# Fitting an antibody to an archaeal response regulator

A phenylalanine juts from a helix of an archaeal response regulator receiver protein, offering its ring among hydrophobic and charged neighbors. That surface is our target, and the binder is an antibody Fv. None of these binders has been made or tested, so every structure and binding effect here is a prediction.

Target sequence: MKVLVVDDAPFILRALRDSLEARGFEIHEAQSGEEALSAYRDIRPDVVLMDILMPGMNGISVTREIMNIDPSANIIVITAIGKPGLEKECMDAGAKGFILKPFRMRDLLDLIDSLGKGR

Starting design: VH: EVQLVQSGAEVKKPGSSVKVSCKASGGTFSWHVISWVRQAPGQGLEWMGGILPGFDSANYAQKFQGRVTITADESTSTAYMELSSLRSEDTAVYYCAREDLLKGLGPSVSWGQGTLVTVSS VL: NFMLTQPHSVSESPGKTVTISCTRSSGSISSEYVYWYQQRPGSAPTTVIYRNSNRPSGVPDRFSGSIDSSSNSASLTISGLKTEDEADYYCQSYDRSLQSYVFGGGTKLTVL

Predicted starting complex, target first:
């Protein structure tokens, strides 16, 4: 299973890569919205882990753009403590999952598993 | 207020190891990056490595790869740096520093008070 | 991999403005965040700028950080200099190819 991780924090990217690779996932990274769009076109990952708060193009806008490229895309939004209605806004943009930081890896893995099995 | 409190100064012989602790208070320890930075007498700052405790994910500067081990204990909110095969040029003040990666809370970068490690024969 | 180059020393009078540069040797300065640290003699460093231009709580607004892509450099600007600003200043950024942080060599600021 190919996973694209999008976050501008290098320690987050590395930590998620290490944890998910240990579980047999193939991990690709992007540190910006622009890089994420390019990577999606090239790789066509099975799941995208999308941070919202990035300089430049935010993760909600990137989610919409990926959905335009591939309406079947499986996007899990990952974000810090959010505002009311943020989850709905992400789901309206086409996200299929939403998780708040800080999270337990078990919760993220369960969500990935539910999408990767065609649920 | 977030504080980082380090263990006390140590005097070591060449060839031995040292383990410095860094206890964090405040914030969410599992999602802080704890970095280790050293400063030899009269010299600049040198990054040694860091850990993200919630993932048990450590990175090391290439210069220290194989000699340094960075670990964390979430139950005590404490990070550790162990440097082995000590040489006289390892004499330095060792600092821990913290960055909070929860973007919605705003990043915070704070520093411990430093731990002098003296390596002498 | 890259180096961050800072002037060894700068000096200026109280009340004036000083700028400390931090030039990246290869790759773009804009690709990763830049951090700035102050270290007074005998003390631990403290953070004065994070993520290019943000000030931690308690850092006066006379400290500012900026990025100049054309010179491939970051700058720390201190206006209204005070004698308490006399310190060493370090920039830091991330080297993605080495997965490591890199410090500049440091700049000694003297307030005359």
């Amino acid at each position: 299973m190919k996973v694209l991780v999008v976050d501008d924090a290098p320690f987050i990217l590395r930590a998620l890569r290490d944890s998910l690779e240990a579980r047999g996932f193939e991990i690709h990274e992007a540190q910006s919205g622009e890089e994420a769009l390019s990577a999606y076109r090239d790789i066509r990952p099975d799941v995208v882990l999308m941070d919202i708060l990035m300089p430049g193009m935010n993760g909600i806008s990137v989610t919409r753009e990926i959905m335009n490229i591939d309406p079947s895309a499986n996007i899990i939004v990952i974000t810090a403590i959010g505002k009311p209605g943020l989850e709905k806004e992400c789901m309206d943009a086409g996200a299929k999952g939403f998780i708040l930081k800080p999270f337990r890896m078990r919760d993220l893995l369960d969500l990935i598993d539910s999408l990767g099995k065609g649920r | 207020e977030v504080q980082l409190v380090q263990s006390g100064a140590e005097v070591k012989k060449p060839g031995s190891s040292v383990k410095v602790s860094c206890k964090a208070s405040g914030g969410t320890f599992s999602w802080h990056v704890i970095s280790w930075v050293r400063q030899a007498p009269g010299q600049g700052l040198e990054w040694m490595g860091g850990i993200l405790p919630g993932f048990d994910s450590a990175n090391y500067a290439q210069k220290f790869q194989g000699r340094v081990t960075i670990t964390a204990d979430e139950s005590t909110s404490t990070a550790y740096m162990e440097l082995s095969s000590l040489r006289s040029e390892d004499t330095a003040v060792y600092y821990c520093a913290r960055e909070d990666l929860l973007k919605g809370l705003g990043p915070s970068v704070s520093w411990g008070q430093g731990t002098l490690v003296t390596v002498s024969s | 991999n890259f180096m961050l180059t800072q002037p060894h020393s700068v000096s200026e009078s109280p009340g004036k403005t000083v700028t400390i540069s931090c030039t990246r040797s290869s790759g773009s300065i804009s690709s990763e965040y830049v951090y700035w640290y102050q270290q007074r003699p005998g003390s631990a460093p403290t953070t004065v700028i994070y993520r290019n231009s943000n000030r931690p709580s308690g850092v006066p607004d006379r400290f500012s950080g900026s990025i100049d892509s054309s010179s491939n450099s970051a700058s720390l600007t201190i206006s209204g200099l005070k004698t308490e600003d006399e310190a060493d200043y370090y920039c830091q950024s991330y080297d993605r190819s080495l997965q490591s942080y890199v410090f500049g060599g440091g700049t000694k600021l003297t307030v005359l």

Binder residues are labeled heavy or light, and all others belong to the target. Numbering runs sequentially along each chain rather than following an antibody scheme. Each step applies substitutions to the current lead, initially the starting design, and is judged against it.

## Step 1: heavy Lys103 to Val, light Arg96 to Ile

Heavy Lys103, in CDR-H3, forms salt bridges with the target's Asp7, Asp8 and Asp51 and hydrogen-bonds to the Leu53 backbone. Light Arg96, in CDR-L3, hydrogen-bonds to Gln31. Replacing them with valine and isoleucine is expected to hurt badly.

The valine only grazes Leu53, and the isoleucine rests on Gln31 without a hydrogen bond. Removing a positive charge beside clustered aspartates is a likely cost, though either substitution could contribute.

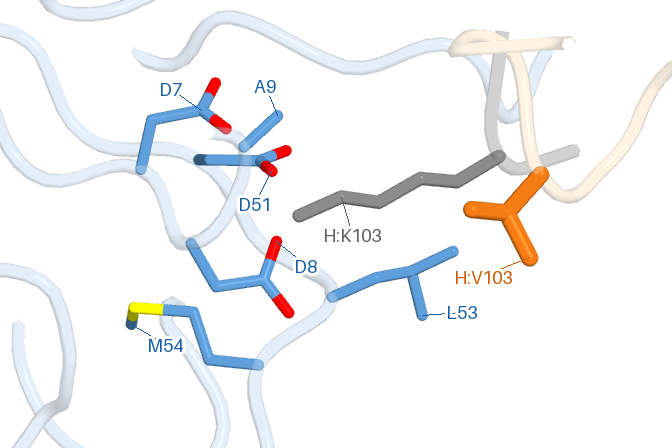
Heavy Lys103 to Val near Asp7, Asp8, Asp51 and Leu53, with the old side chain gray, the new one orange and target residues blue. Here and below, any dashes link polar atoms that lie close in one sampled model; the text follows the consensus of the predictions, so the two can differ.

## Step 2: heavy Trp31 to Asp, light Tyr33 to Ile

In CDR-H1, heavy Trp31 lies against Ile12, Lys101, Pro102 and Phe103, while light Tyr33 of CDR-L1 hydrogen-bonds to Asp8. These substitutions are expected to hurt severely.

No reliable bound structure emerges. Aspartate is plausibly a poor stand-in for a broad ring on a mostly nonpolar patch, and isoleucine lacks tyrosine's hydroxyl.

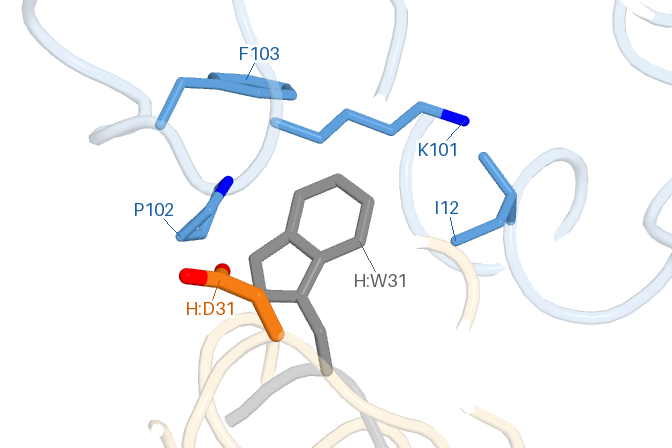
Heavy Trp31 to Asp beside target Ile12, Lys101, Pro102 and Phe103.

## Step 3: heavy Phe55 to Gln, light Ser31 to Thr

Heavy Phe55 reaches from CDR-H2 to Ala15, Leu16, Phe103 and Met105, whereas light Ser31 just brushes Gln31. The pair of changes is expected to hurt.

Glutamine keeps only the Ala15 contact, and threonine makes no lasting one. Uncovering that hydrophobic patch is the likelier explanation.

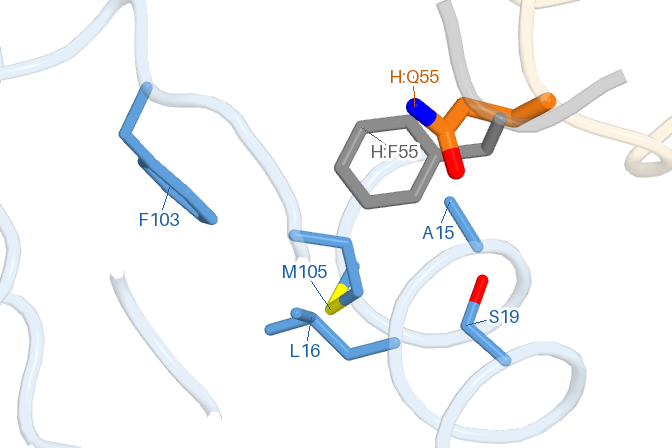
Heavy Phe55 to Gln with target Ala15, Leu16, Phe103 and Met105.

## Step 4: heavy Leu102 to Tyr, light Glu32 to Thr

Heavy Leu102 leans on the target's Lys101, and light Glu32 hydrogen-bonds to Gln31. Putting tyrosine and threonine in their places is expected to hurt.

The tyrosine still meets Lys101, but the threonine gives up Gln31 and merely skims Pro55. Light Tyr33 also loses its bond to Asp8, and light Gln99 lets go of Arg14, suggesting a wider loosening of the light chain's hold.

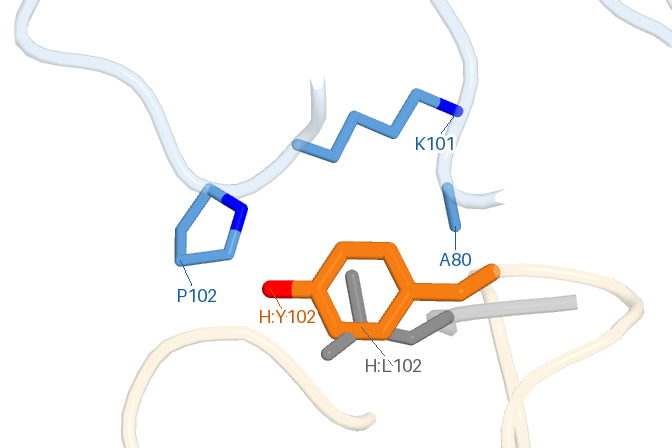
Heavy Leu102 to Tyr near target Ala80, Lys101 and Pro102.

## Step 5: heavy Trp31 to Tyr, light Tyr101 to Leu

Here heavy Trp31, which spans Ile12 and the loop around Pro102, becomes a smaller aromatic. Light Tyr101, which touches the target's protruding Phe11, becomes leucine. The combination is expected to hurt a great deal.

The complex cannot be modeled with confidence. Both positions may need their full ring surface, but their effects cannot be separated.

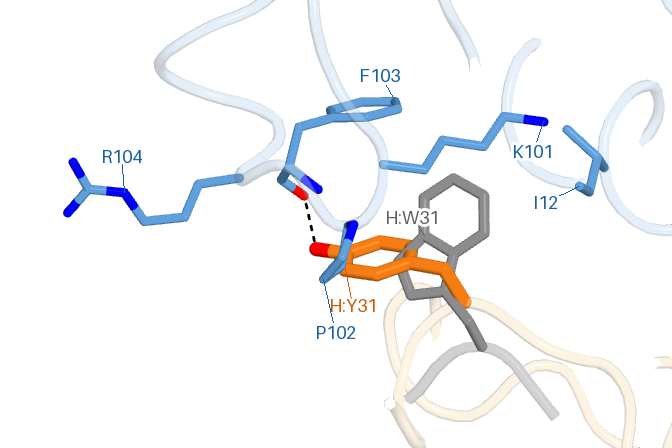
Heavy Trp31 to Tyr alongside target Ile12, Lys101, Pro102 and Phe103.

## Step 6: heavy Lys103 to Arg, heavy Val109 to Ile

Heavy Lys103 pairs with the aspartate cluster, while heavy Val109 has no regular partner on the target. Arginine and isoleucine are expected to make little difference, and the current lead stays.

Neither new side chain holds a stable contact, so the contacts do not explain this tolerance. Given the valine in step 1, a positive charge nearby may matter more than particular salt bridges.

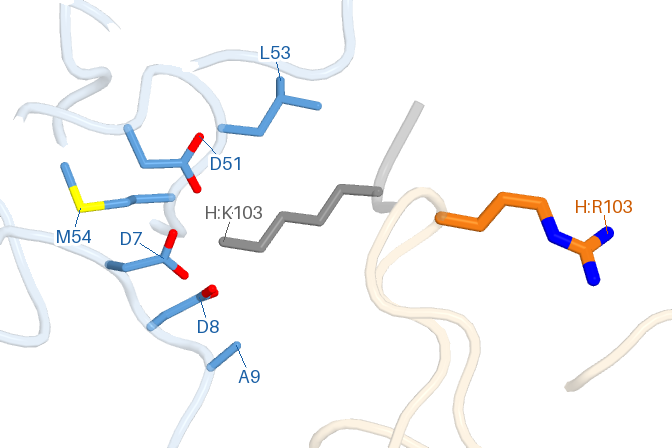
Heavy Lys103 to Arg near target Asp7, Asp8 and Asp51.

## Step 7: heavy Phe55 to Tyr, heavy Leu102 to Lys

This step adds a hydroxyl to heavy Phe55, on the patch around Leu16 and Met105, and puts a charge in place of heavy Leu102, against Lys101. Together they are expected to hurt sharply.

The binder finds no convincing placement. Burying a hydroxyl could be costly, as could setting one lysine beside another.

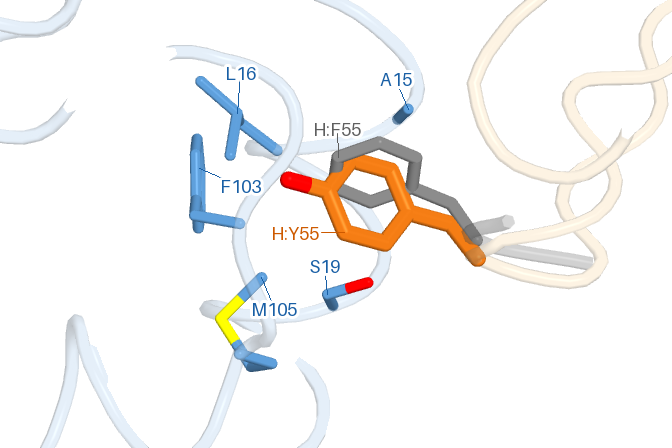
Heavy Phe55 to Tyr beside target Ala15, Leu16, Phe103 and Met105.

## Step 8: heavy Leu105 to Pro, light Gln99 to Glu

Heavy Leu105 of CDR-H3 touches Ile81, and light Gln99 of CDR-L3 hydrogen-bonds to Arg14. Switching to proline and glutamate is expected to help, and both enter the current lead.

The glutamate forms salt bridges with Arg14 and Arg17, while the proline leaves Ile81 behind. Matching an acid to these arginines probably drives the gain, although proline may also stiffen its loop usefully.

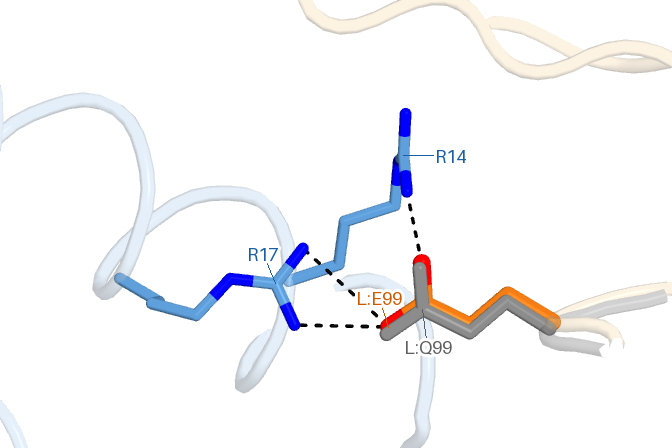
Light Gln99 to Glu with target Arg14 and Arg17.

## Step 9: heavy Leu101 to Ile, light Arg96 to Tyr

Heavy Leu101 sits against Ile12. In the current lead, light Arg96 bonds to Gln31 and also forms a salt bridge with Glu35. Changing both is expected to hurt.

The isoleucine keeps Ile12, and the tyrosine lies on Gln31 and hydrogen-bonds to Glu29. That neutral bond may be poor compensation for the lost salt bridge on an acidic surface.

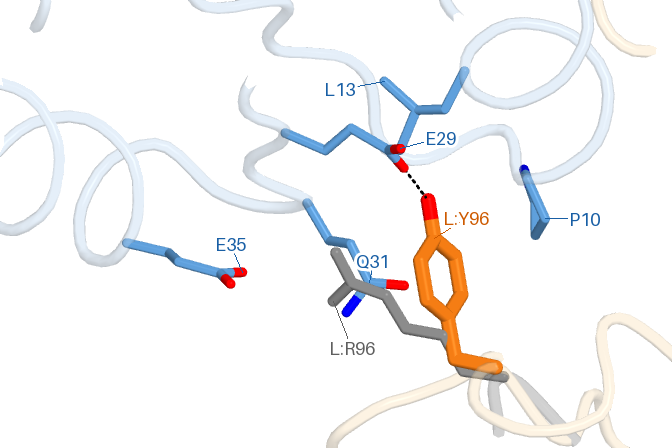
Light Arg96 to Tyr near target Glu29, Gln31 and Glu35.

## Step 10: heavy Leu52 to Tyr, heavy Leu102 to Phe

Aromatic rings replace heavy Leu52, which meets Phe11 from CDR-H2, and heavy Leu102, which rests on Lys101 and Pro102. The exchange is expected to hurt.

The tyrosine adds Ile12 and Ala15, but the phenylalanine disengages. Heavy Trp31 loses Ile12 and Lys101, and light Tyr101 loses Phe11. The extra bulk seems to displace neighbors that already fit.

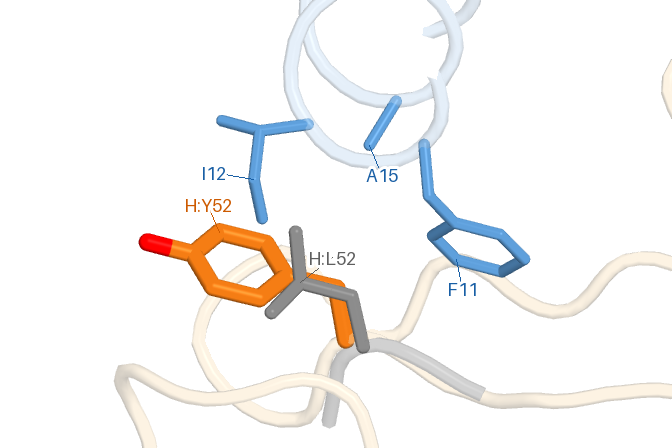
Heavy Leu52 to Tyr beside target Phe11, Ile12 and Ala15.

## Step 11: light Glu32 to Asn, light Glu99 to Arg

Light Glu32 hydrogen-bonds to Gln31, and light Glu99 pairs with Arg14 and Arg17. Neutralizing the first and reversing the charge of the second is expected to hurt.

Asparagine preserves the Gln31 bond. The new arginine lies against Arg14 without the salt bridges, and heavy Lys103 loses Asp51. Charge reversal is the natural suspect.

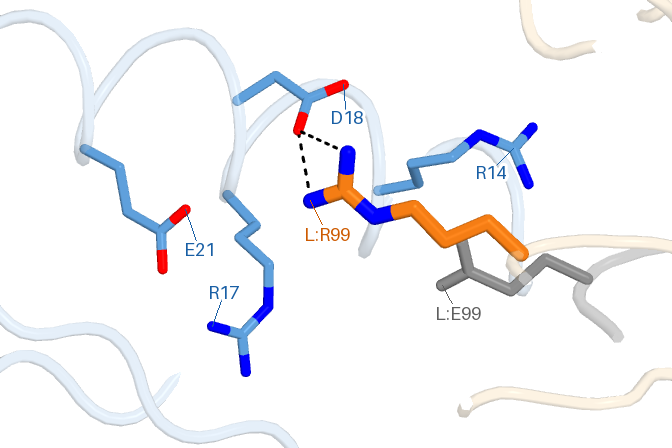
Light Glu99 to Arg near target Arg14, Arg17 and Asp18.

## Step 12: light Ser31 to Ala, light Arg96 to Trp

Light Ser31 has only a glancing contact with Gln31, while light Arg96 engages both Gln31 and Glu35. Alanine and tryptophan here are expected to hurt.

The alanine is out of steady contact. The tryptophan spreads over Pro10, Leu13 and Gln31 but forfeits the salt bridge, and heavy Lys103 slips from Asp51 and Leu53. As in step 9, a ring appears unable to replace arginine's polar interactions.

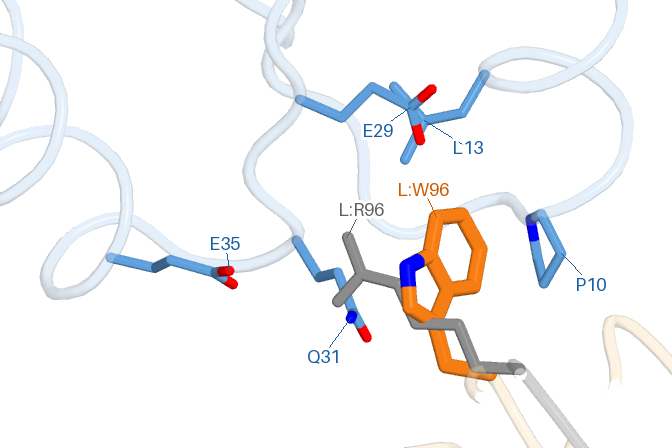
Light Arg96 to Trp with target Pro10, Leu13, Gln31 and Glu35.

## Step 13: heavy Phe55 to Glu, heavy Asn59 to Ile

Within CDR-H2, heavy Phe55 covers Ala15, Leu16 and Met105, and heavy Asn59 touches Phe11 and hydrogen-bonds to Arg14. These replacements are expected to hurt.

Glutamate retains only Ala15, as glutamine does in step 3. Isoleucine stays against Phe11 and Arg14 but cannot make the hydrogen bond, and heavy Leu52 loses Phe11. Lost packing and the lost bond may both count.

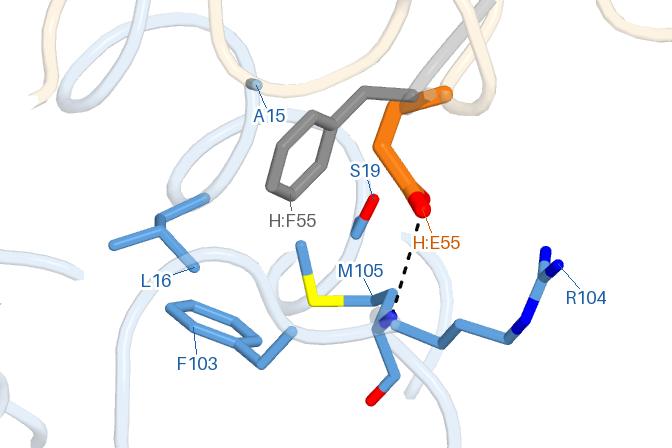
Heavy Phe55 to Glu beside target Ala15, Leu16 and Met105.

## Step 14: heavy Thr28 to Ile, light Glu32 to Asn

Heavy Thr28 of CDR-H1 rests on Pro102, and light Glu32 bonds to Gln31. Isoleucine and asparagine are expected to help, so the current lead takes on both.

Each keeps its predecessor's contact, and light Arg96 loses its hydrogen bond to Gln31, so the contacts offer no clear explanation. Isoleucine may better suit the nonpolar proline ring, and asparagine removes a negative charge facing a fairly acidic region.

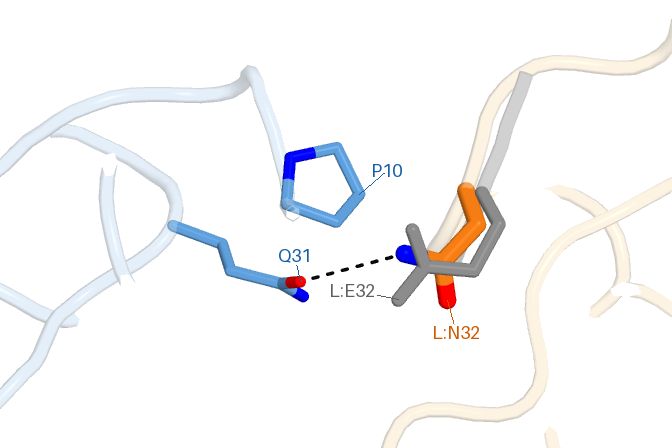
Light Glu32 to Asn near target Pro10 and Gln31.

## Step 15: light Leu98 to Ala, light Glu99 to Tyr

Light Leu98 makes no sustained contact, while its neighbor light Glu99 bridges to Arg14 and Arg17. Trading them for alanine and tyrosine is expected to hurt.

The alanine stays unengaged. The tyrosine touches Leu13 and Arg14 and hydrogen-bonds to Arg17 and Glu29, but contacts lapse elsewhere, including light Tyr33's bond to Asp8. Alongside steps 8 and 11, this suggests that light position 99 favors a negative charge.

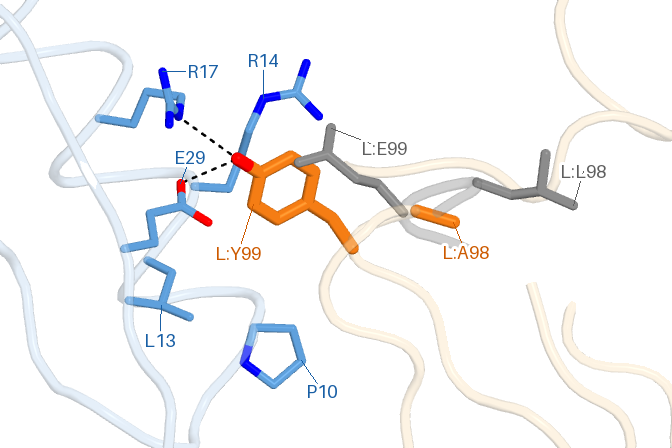
Light Glu99 to Tyr and light Leu98 to Ala with target Leu13, Arg14, Arg17 and Glu29.

## Step 16: heavy Ser30 to Gly, heavy Gly106 to Asn

Neither heavy Ser30 in CDR-H1 nor heavy Gly106 in CDR-H3 consistently touches the target. The substitutions are expected to help, and both are carried forward.

The new residues make no steady contacts either, leaving the gain unexplained. They might adjust the loops that present heavy Trp31 and heavy Lys103.

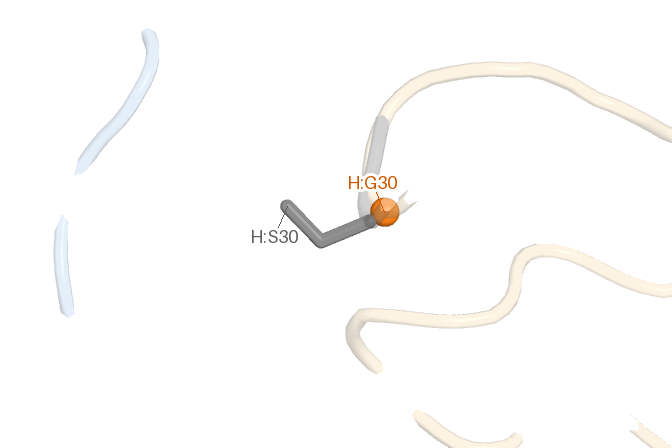
Heavy Ser30 to Gly, with no target residue close enough to show.

## Step 17: heavy Leu101 to Trp, light Tyr94 to Met

Heavy Leu101 nestles against Ala9 and Ile12, and light Tyr94 of CDR-L3 lies on Pro10. Introducing tryptophan and methionine is expected to hurt greatly.

Both keep those contacts, the tryptophan adds Pro10, and light Arg96 regains its Gln31 bond. However, heavy Ser57 leaves Ala15, and hydrogen bonds break between heavy Asn59 and Arg14 and between the light Ser31 backbone and Gln31. The larger ring may wedge the interface out of position, though losing the tyrosine could also matter.

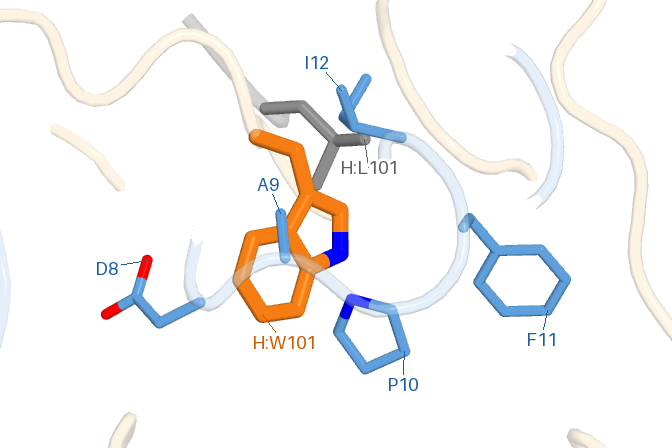
Heavy Leu101 to Trp beside target Ala9, Pro10 and Ile12.

## The final design

The best design is the one from step 16, and it is predicted to bind far better than the start. Its heavy chain carries Thr28 to Ile, Ser30 to Gly, Leu105 to Pro and Gly106 to Asn. Its light chain carries Glu32 to Asn and Gln99 to Glu.

Final sequence: VH: EVQLVQSGAEVKKPGSSVKVSCKASGGIFGWHVISWVRQAPGQGLEWMGGILPGFDSANYAQKFQGRVTITADESTSTAYMELSSLRSEDTAVYYCAREDLLKGPNPSVSWGQGTLVTVSS VL: NFMLTQPHSVSESPGKTVTISCTRSSGSISSNYVYWYQQRPGSAPTTVIYRNSNRPSGVPDRFSGSIDSSSNSASLTISGLKTEDEADYYCQSYDRSLESYVFGGGTKLTVL

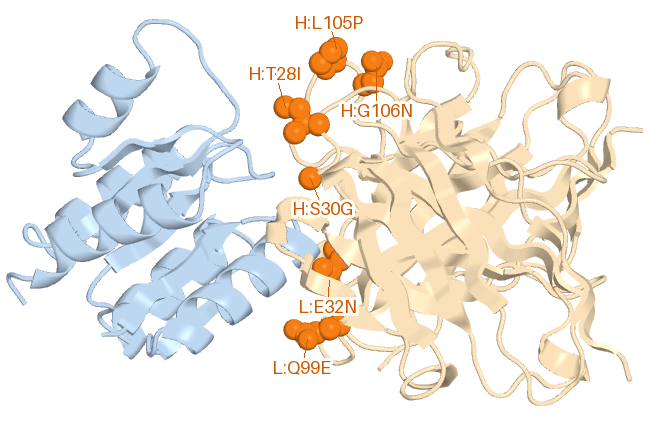
The final complex, with the target pale blue, the binder pale orange and side chains that differ from the start as orange spheres.

## What this target wants

The predictions favor a snug hydrophobic center. The target's Phe11 is surrounded by heavy Val33, heavy Trp47, heavy Leu52, heavy Asn59 and light Tyr101. Beside it, the favored residues are tryptophan at heavy 31, over Ile12 and the Pro102 loop, and phenylalanine at heavy 55, over Ala15 and Met105. Leucine fares best among the residues tried at heavy 52, 101 and 102.

Around that center, they favor complementary charges: an acid at light 99 for Arg14 and Arg17, arginine at light 96 for Glu35, and a positive side chain at heavy 103 near Asp8 and Asp51. Light Asn32, light Tyr33 and heavy Asn59 supply hydrogen bonds to Gln31, Asp8 and Arg14, respectively.

Because the substitutions come in pairs, each single-position preference is an inference. With that caution, the predictions argue against shrinking the binder's contacting rings or making them polar, swapping the central leucines for aromatics, and giving up a matched charge for a larger side chain, even one that touches more of the target.